# Mutating a nanobody against a DUF1330 domain-containing protein

The target is a DUF1330 domain-containing protein from Gammaproteobacteria. The site is a helical surface where glutamines border leucines, alanines and prolines.

Target sequence: MTLLPVFLHIESSPNLQESQAFQQYIGLAPQLMQQYGGVPIASYDVEEALDGGRSPKAFVVVSFPDREAIYAFFNDPAYQAIIPLRDKAFAHLRFFITSERI

Starting nanobody (VHH): EVQLLESGGGEVQPGGSLRLSCAASGFTVGTSIMSWYRQAPGKQREWVSIIFPDGLILYAESVKGRFTISRDNAKNTLYLQMSSLRAEDTAVYYCARLAKERIGGRNKIILYWGQGTLVTVKP

In silico complex, binder last:
Amino acid sequence: MTLLPVFLHIESSPNLQESQAFQQYIGLAPQLMQQYGGVPIASYDVEEALDGGRSPKAFVVVSFPDREAIYAFFNDPAYQAIIPLRDKAFAHLRFFITSERI
Amino acid sequence: EVQLLESGGGEVQPGGSLRLSCAASGFTVGTSIMSWYRQAPGKQREWVSIIFPDGLILYAESVKGRFTISRDNAKNTLYLQMSSLRAEDTAVYYCARLAKERIGGRNKIILYWGQGTLVTVKP
Repeated sequence: MTLLPVFLHIESSPNLQESQAFQQYIGLAPQLMQQYGGVPIASYDVEEALDGGRSPKAFVVVSFPDREAIYAFFNDPAYQAIIPLRDKAFAHLRFFITSERI
Repeated sequence: EVQLLESGGGEVQPGGSLRLSCAASGFTVGTSIMSWYRQAPGKQREWVSIIFPDGLILYAESVKGRFTISRDNAKNTLYLQMSSLRAEDTAVYYCARLAKERIGGRNKIILYWGQGTLVTVKP
């Protein structure tokens, strides 16, 4: 039994030139996360990359009850079927499992 | 009641072709997210192709250029045309509907599965 929640940190840059794929993906993926207990707790638009490097357009943090819930979300057959949509919908996308630092 | 019934499986020589059908009832194919999956003996079920209501179509890399998903809305039927078949395509093929439904006050994504149809590509 996990005593502390875990988080999925998402860095993203939408590819709005693929509007069909983007709309279909955003219409499904958040609901699939919710089915595994995923709750968005923070969302940020990137205004400036201070180091002048390449940056995502957004950061999102989703709370999950444990890391097994995150694995189950990514392994869900319904999610697997929309990974090709995800790959078209975003120019940049990274996922990280994190936990609160004490 | 959502039902999906696959047909058209069978034995075929390498390089041959088959057309799979999925007759649907209890929902409208043309307004649904429809997909094909397959499961080879001893392997996990894997996604093959998907078609969205707006006509967006995607394929797994291993089948691009050889398989074509389509639908006939008048017959409420989904199809998978398979050509240039190889031994690695041997599997049970499943039709699936990916549905967003409201259950217990919450929206849920649910997959509805057909019974499967066996495709065997001879050695």

All structures and effects on binding described here come from computation, not measurement. Numbering is sequential along each chain, not by an antibody scheme.

Initially, the binder's CDR1 touches target L28, and CDR2 meets Q20, Q24, P84, L85 and K88. CDR3 lies along G27 to Q35 and reaches P77 and A78, while framework aromatics cover P77, A81 and P84. Each candidate is made from, and compared with, the best binder so far, called the template.

## 1. F52V

F52V is predicted to bind more tightly. The smaller CDR2 residue keeps target Q24 but releases L85, which binder I50 picks up. Binder L111 replaces W47 against target A81, while binder I33 leaves L28 and Y37 loses its hydrogen bond to P77. The benefit may come from this wider repacking. The candidate becomes the template.

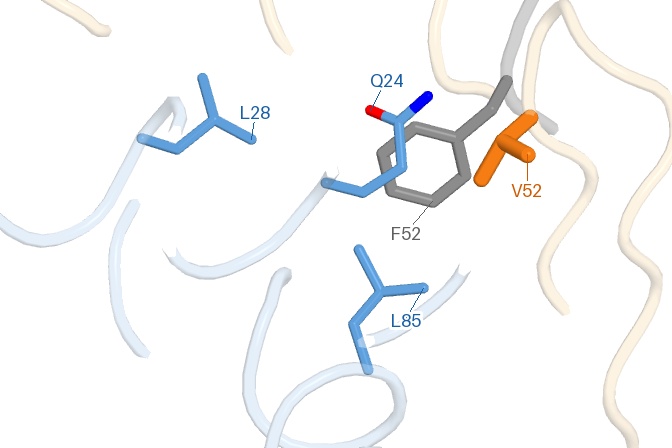
F52V beside target Q24, L28 and L85, with the old side chain gray, the new one orange and target residues blue. Each close-up shows one of several predicted models, with close polar atoms joined by dashes; the discussion ignores those that don't recur across predictions.

## 2. L58F+R106L+K108R

With L58F+R106L+K108R, the modelled interaction is essentially unchanged. In CDR2, F58 covers target P84, L85 and K88 as leucine did. In CDR3, R108 still meets target Q35, and position 106 has no stable partner. Gains and losses elsewhere appear to cancel, and the template stays.

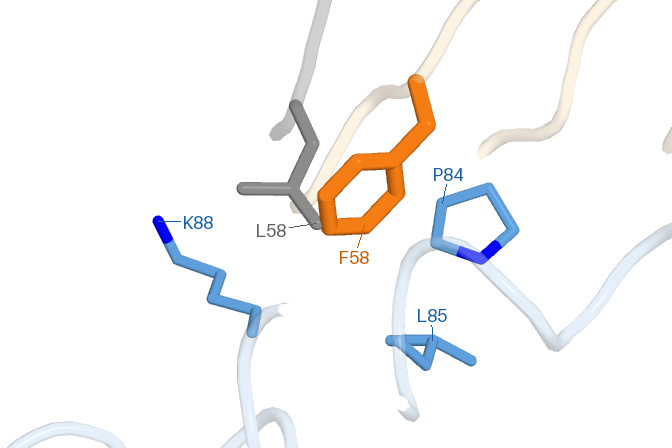
L58F with target P84, L85 and K88.

## 3. R106Q+K108R+I109Y

R106Q+K108R+I109Y is predicted to bind much more weakly. Y109 in CDR3 retains isoleucine's contacts with target L28, Q31, L32 and Q35 and adds a hydrogen bond to Q31. However, the pose shifts, and binder D54 and N107 lose hydrogen bonds to Q20 and Q31, respectively. The ring may be too bulky.

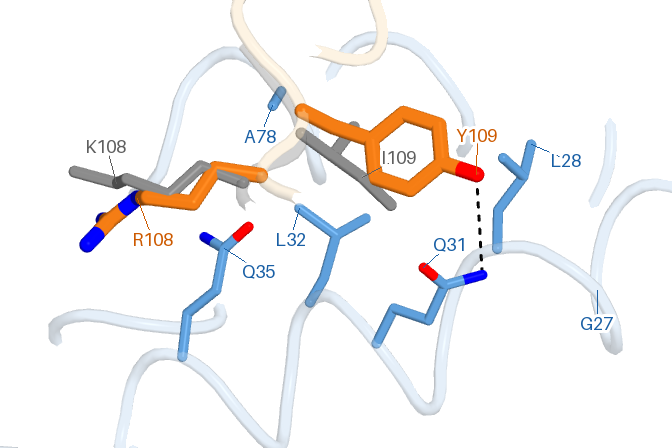
I109Y+K108R near target L28, Q31, L32 and Q35.

## 4. V52F+R106L+K108R

The modelled interaction gets much weaker with V52F+R106L+K108R. Binder F52 regains target L85 as I50 loses it. Framework contacts with target P77 and A81 return, while binder L56 leaves A21 and L111 leaves A81. These exchanges do not explain so large a drop.

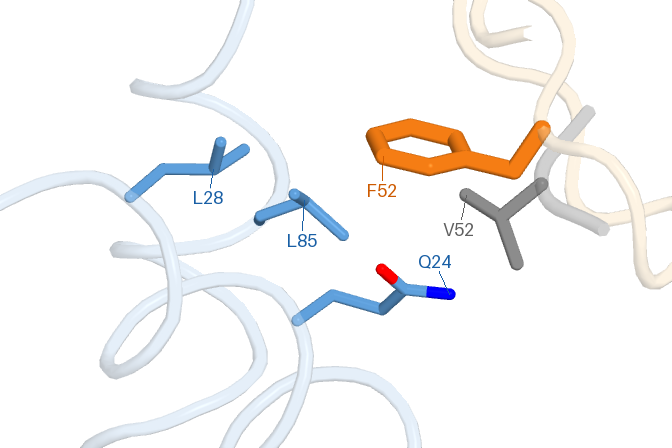
V52F beside target Q24, L28 and L85.

## 5. D54S+K100W+I109W

D54S+K100W+I109W makes the modelled interaction much weaker, and no reliable complex emerges. In the template, D54 hydrogen-bonds to target Q20, and K100 grazes G27, L28 and Q31. Serine may be too short for that bond, and two tryptophans may crowd CDR3 against the helix.

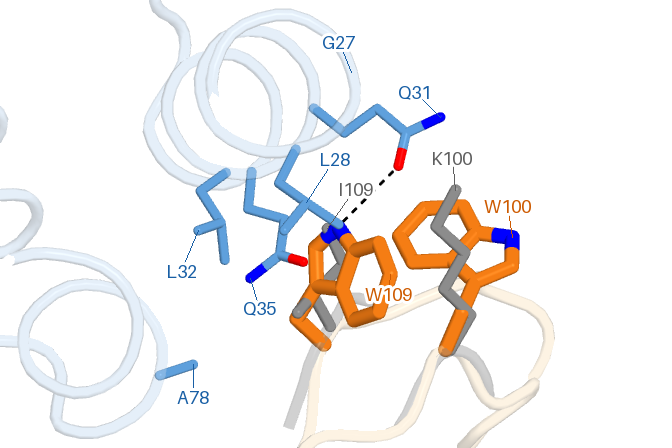
K100W+I109W near target G27, L28, Q31 and L32.

## 6. V52L+P53T+I109S

V52L+P53T+I109S is predicted to bind far more weakly, with its placement uncertain. Serine probably cannot replace isoleucine's nonpolar packing against target L28 and L32. Binder V52 touches target Q24, and P53, though without a lasting contact, may shape CDR2, so either mutation there could contribute.

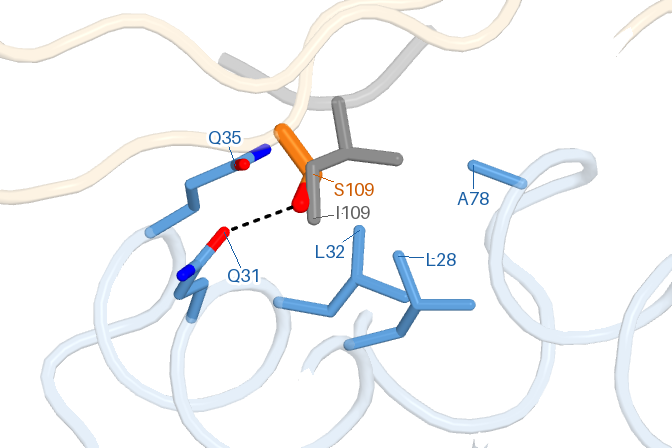
I109S near target L28, Q31, L32 and Q35.

## 7. D54E+L98I+K108T

With D54E+L98I+K108T, the modelled interaction gets weaker. The longer binder E54 still touches target Q20 but hydrogen-bonds to Q24 instead. In CDR3, residue 98 moves from target A78 to A81, and T108 nearly loses Q35. New contacts from binder I33, Y37 and L56 apparently fail to compensate.

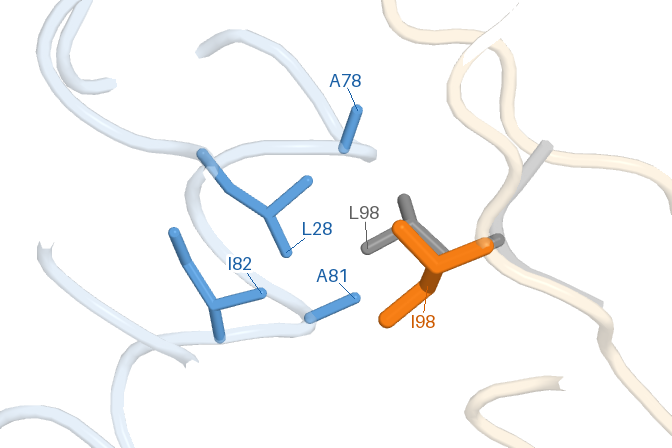
L98I among target L28, A78, A81 and I82.

## 8. V52F+L58F+K108R

V52F+L58F+K108R is predicted to bind more tightly and becomes the template. Binder residue 52 trades target Q24 for L85, F58 covers P84, L85 and K88, and R108 keeps Q35. Framework Y37 regains its hydrogen bond to the target P77 backbone, and W47 returns to A81.

Two rings may enclose L85 better than one. However, candidates 2 and 4, which each have one, also carry R106L, so the cause is not isolated.

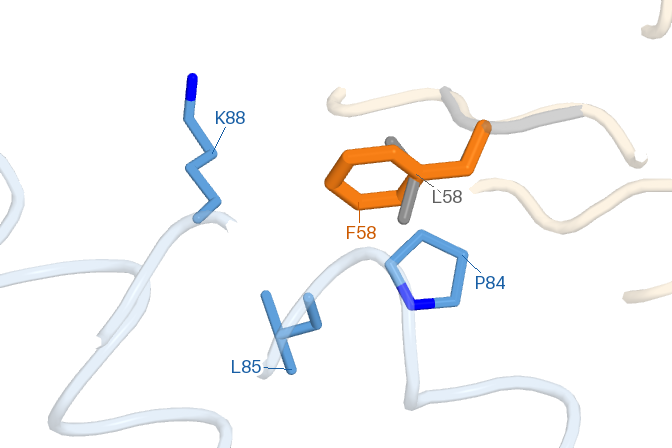
L58F with target P84, L85 and K88, the old binder laid onto the new pose.

## 9. I50K+I109L+L111Y

The modelled interaction becomes far weaker with I50K+I109L+L111Y, leaving no dependable pose. In the template, I50 rests on target A81 and L111 on P77 and A78. These small nonpolar partners probably suit neither a charge nor a large ring, and leucine alters the branching at 109.

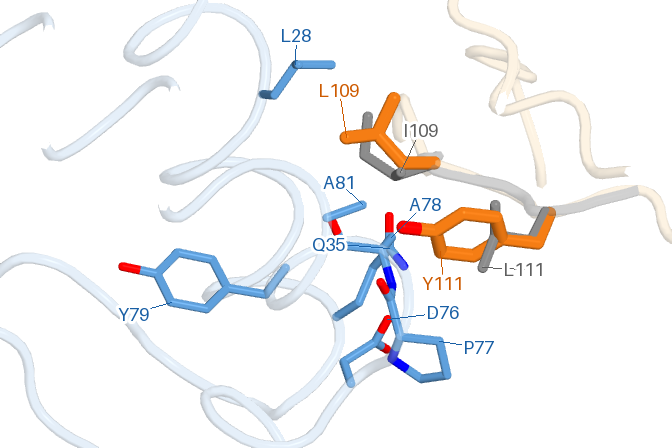
I109L+L111Y laid onto the template's pose, near target L28, Q35, P77 and A78.

## 10. D54F+N107Q+R108Y

D54F+N107Q+R108Y is predicted to bind much more weakly and cannot be placed confidently. Phenylalanine cannot supply the hydrogen bond from binder D54 to target Q24. The CDR3 mutations may also disturb the contacts of N107 with target Q31 and R108 with Q35.

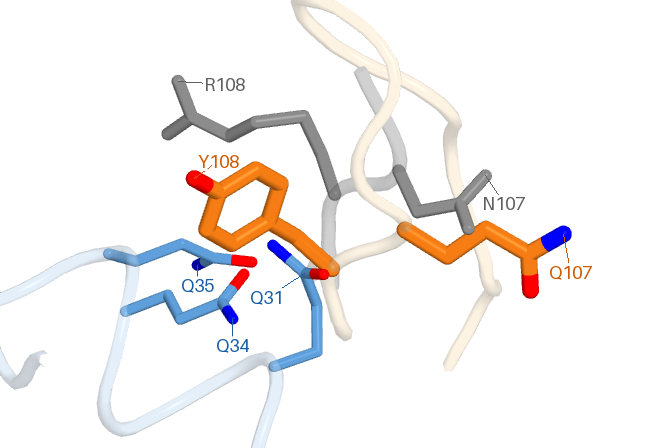
N107Q+R108Y laid onto the template's pose, beside target Q31, Q34 and Q35.

## 11. I33W+F58V+K100S

For I33W+F58V+K100S, predicted binding is much weaker and the arrangement unresolved. W33 in CDR1 may crowd target L28, and valine offers less surface to P84, L85 and K88. Serine probably cannot reach the target G27 backbone, to which K100 hydrogen-bonds.

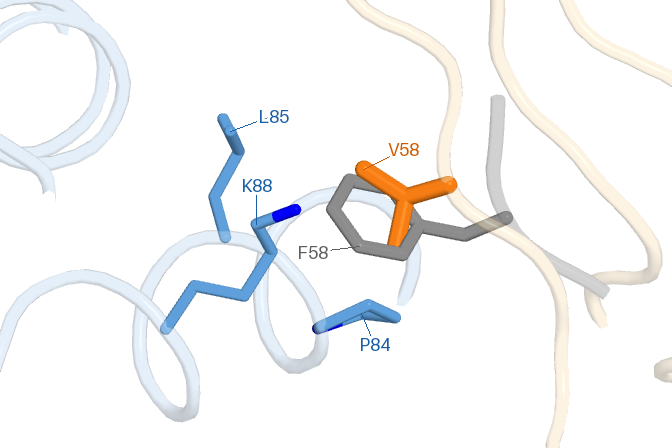
F58V with target P84, L85 and K88.

## 12. F52V+D54N+K100P

F52V+D54N+K100P greatly weakens the modelled interaction, and no clear pose remains. Valine was favorable in candidate 1, and asparagine could still hydrogen-bond to target Q24. Proline is therefore a plausible but unproven cause, since it removes lysine's bond to target G27 and constrains CDR3.

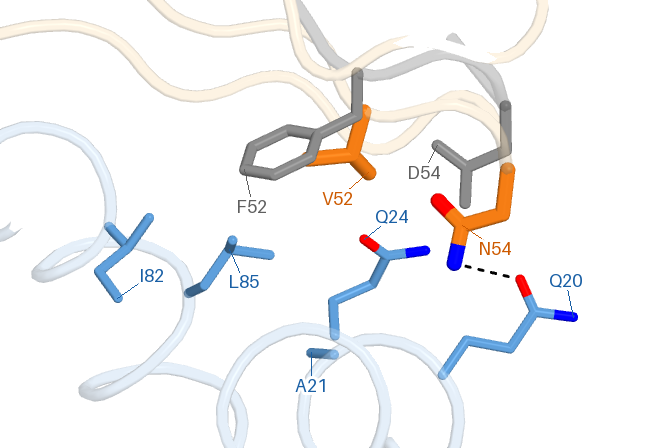
F52V+D54N near target Q20, Q24 and L85.

## 13. I50V+L98N+N107H

I50V+L98N+N107H is predicted to bind far more weakly, without a trustworthy pose. Asparagine puts a polar amide where binder L98 meets target A78, probably a poor match. Shortening I50 beside target A81 and placing histidine beside Q31 may add to the cost.

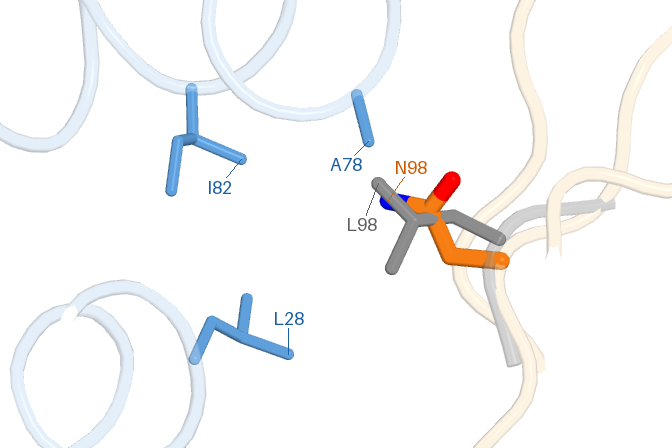
L98N laid onto the template's pose, among target L28, A78 and I82.

## 14. L111V

The modelled interaction gets weaker with L111V alone. Leucine at this CDR3 position spans target P77 and A78, whereas valine reaches only A78. The extra length appears to matter for covering the proline ring.

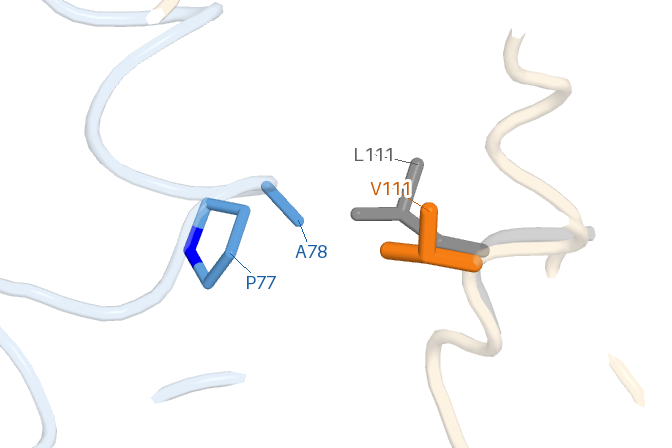
L111V beside target P77 and A78.

## 15. F52V+I109D+L111I

F52V+I109D+L111I is predicted to bind much more weakly, and its orientation is uncertain. Aspartate brings a charge to where I109 touches target L32, likely at a desolvation cost. The other mutations may loosen packing on target L85 and P77.

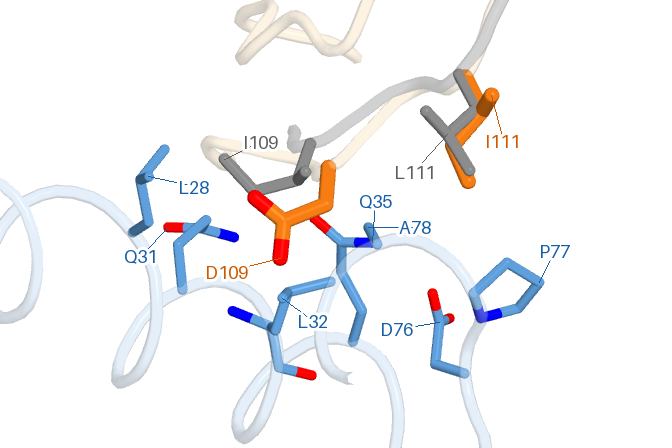
I109D+L111I laid onto the template's pose, near target L28, L32, P77 and A78.

## 16. I50K

I50K by itself makes the modelled interaction far weaker, with no reliable complex. Isoleucine in CDR2 lies against target A81, where lysine would probably bury an unpaired charge. This mutation could account for candidate 9, leaving the effects of I109L and L111Y unknown.

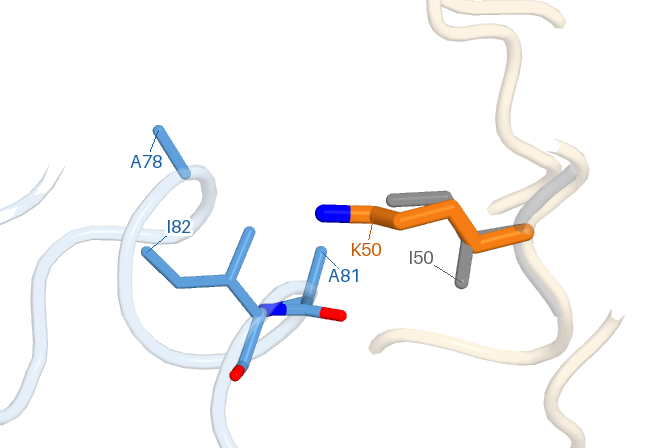
I50K laid onto the template's pose, beside target A78, A81 and I82.

## 17. N107D+R108K+I110L

N107D+R108K+I110L is predicted to bind more tightly and becomes the template. Binder D107 stays against target Q31 but loses the backbone hydrogen bond, K108 only brushes Q35, and position 110 has no persistent contact before or after. The contacts do not explain the gain, which might reflect CDR3 conformation or charge.

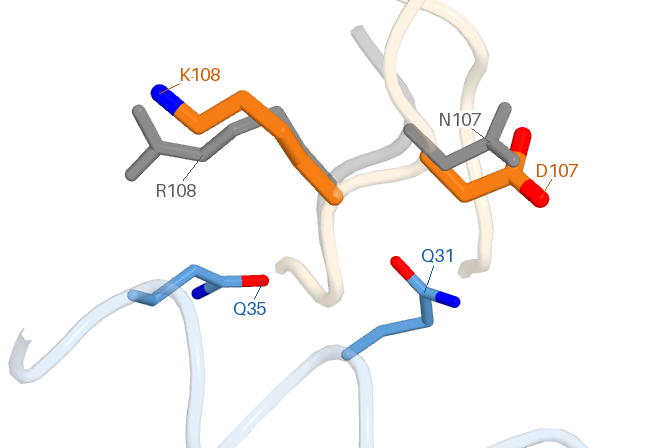
N107D+R108K beside target Q31 and Q35.

## 18. F52L+R102L+I109Y

With F52L+R102L+I109Y, the modelled interaction gets much weaker and the pose becomes doubtful. Binder R102 has no regular partner, while F52L removes a ring from against target L85. As in candidate 3, tyrosine may overfill the space beside target L28, Q31 and L32.

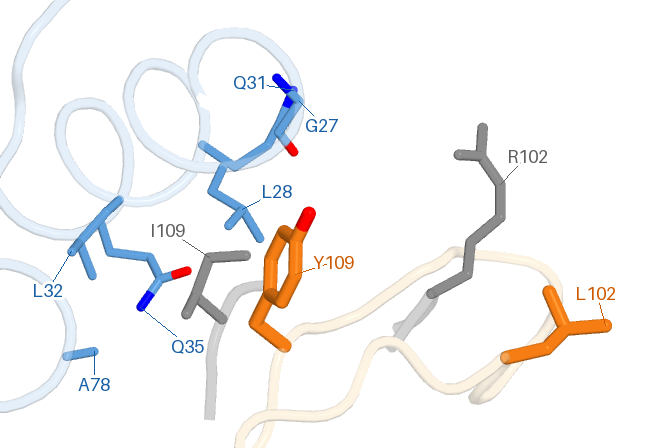
R102L+I109Y laid onto the template's pose, with target L28, Q31, L32 and Q35.

## 19. I109F

I109F is predicted to bind far more weakly, with no settled placement. Binder I109 fits against target L28, Q31 and L32 while its backbone hydrogen-bonds to Q35. Phenylalanine is also nonpolar, so size or shape is the likely problem.

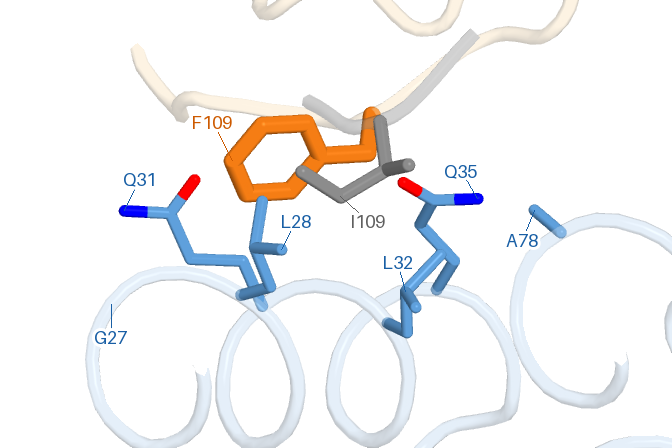
I109F near target L28, Q31, L32 and Q35.

## The resulting design and the target's preferences

Candidate 17 is the best overall. It has a confidently modelled interface and is predicted to bind much more tightly than the starting nanobody. Its net mutations are L58F+N107D+I110L, since positions 52 and 108 have reverted.

Final sequence: EVQLLESGGGEVQPGGSLRLSCAASGFTVGTSIMSWYRQAPGKQREWVSIIFPDGLIFYAESVKGRFTISRDNAKNTLYLQMSSLRAEDTAVYYCARLAKERIGGRDKILLYWGQGTLVTVKP

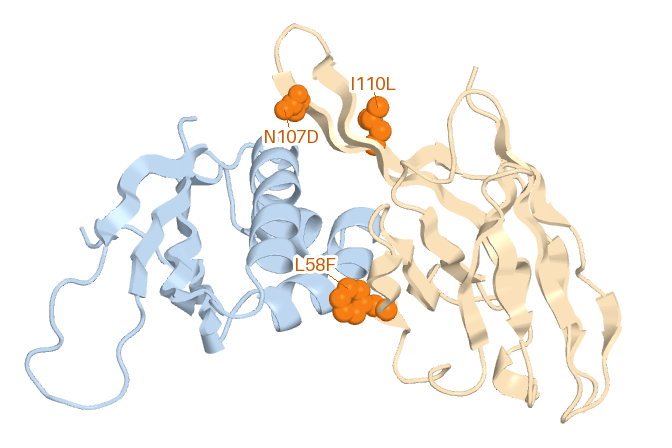
The whole complex, with the target pale blue, the binder pale orange and side chains that differ from the start as orange spheres.

The predictions favor a nonpolar binder face with two kinds of side chain. Medium-sized aliphatics suit the patch around target L28, L32, A78 and A81, supplied by binder I33, I50, L98, I109 and L111. Single mutations support I50, I109 and L111 directly. Aromatics cover the target's prolines and L85, with binder Y37 and W113 on P77, W47 and F58 on P84, and F52 and F58 on L85. Position 52 seems to depend on context, as valine is preferred in the starting background.

Polar residues complete the interface, with binder D54 hydrogen-bonding to target Q24 and K100 to the G27 backbone, although neither is mutated alone. Binder position 107 accepts asparagine or aspartate, and 108 lysine or arginine.

The predictions disfavor lysine at binder position 50, an aromatic ring at 109 and shortening L111 to valine. Combined mutations also argue, less directly, against polar side chains at 98 or 109 and against replacing D54 or K100.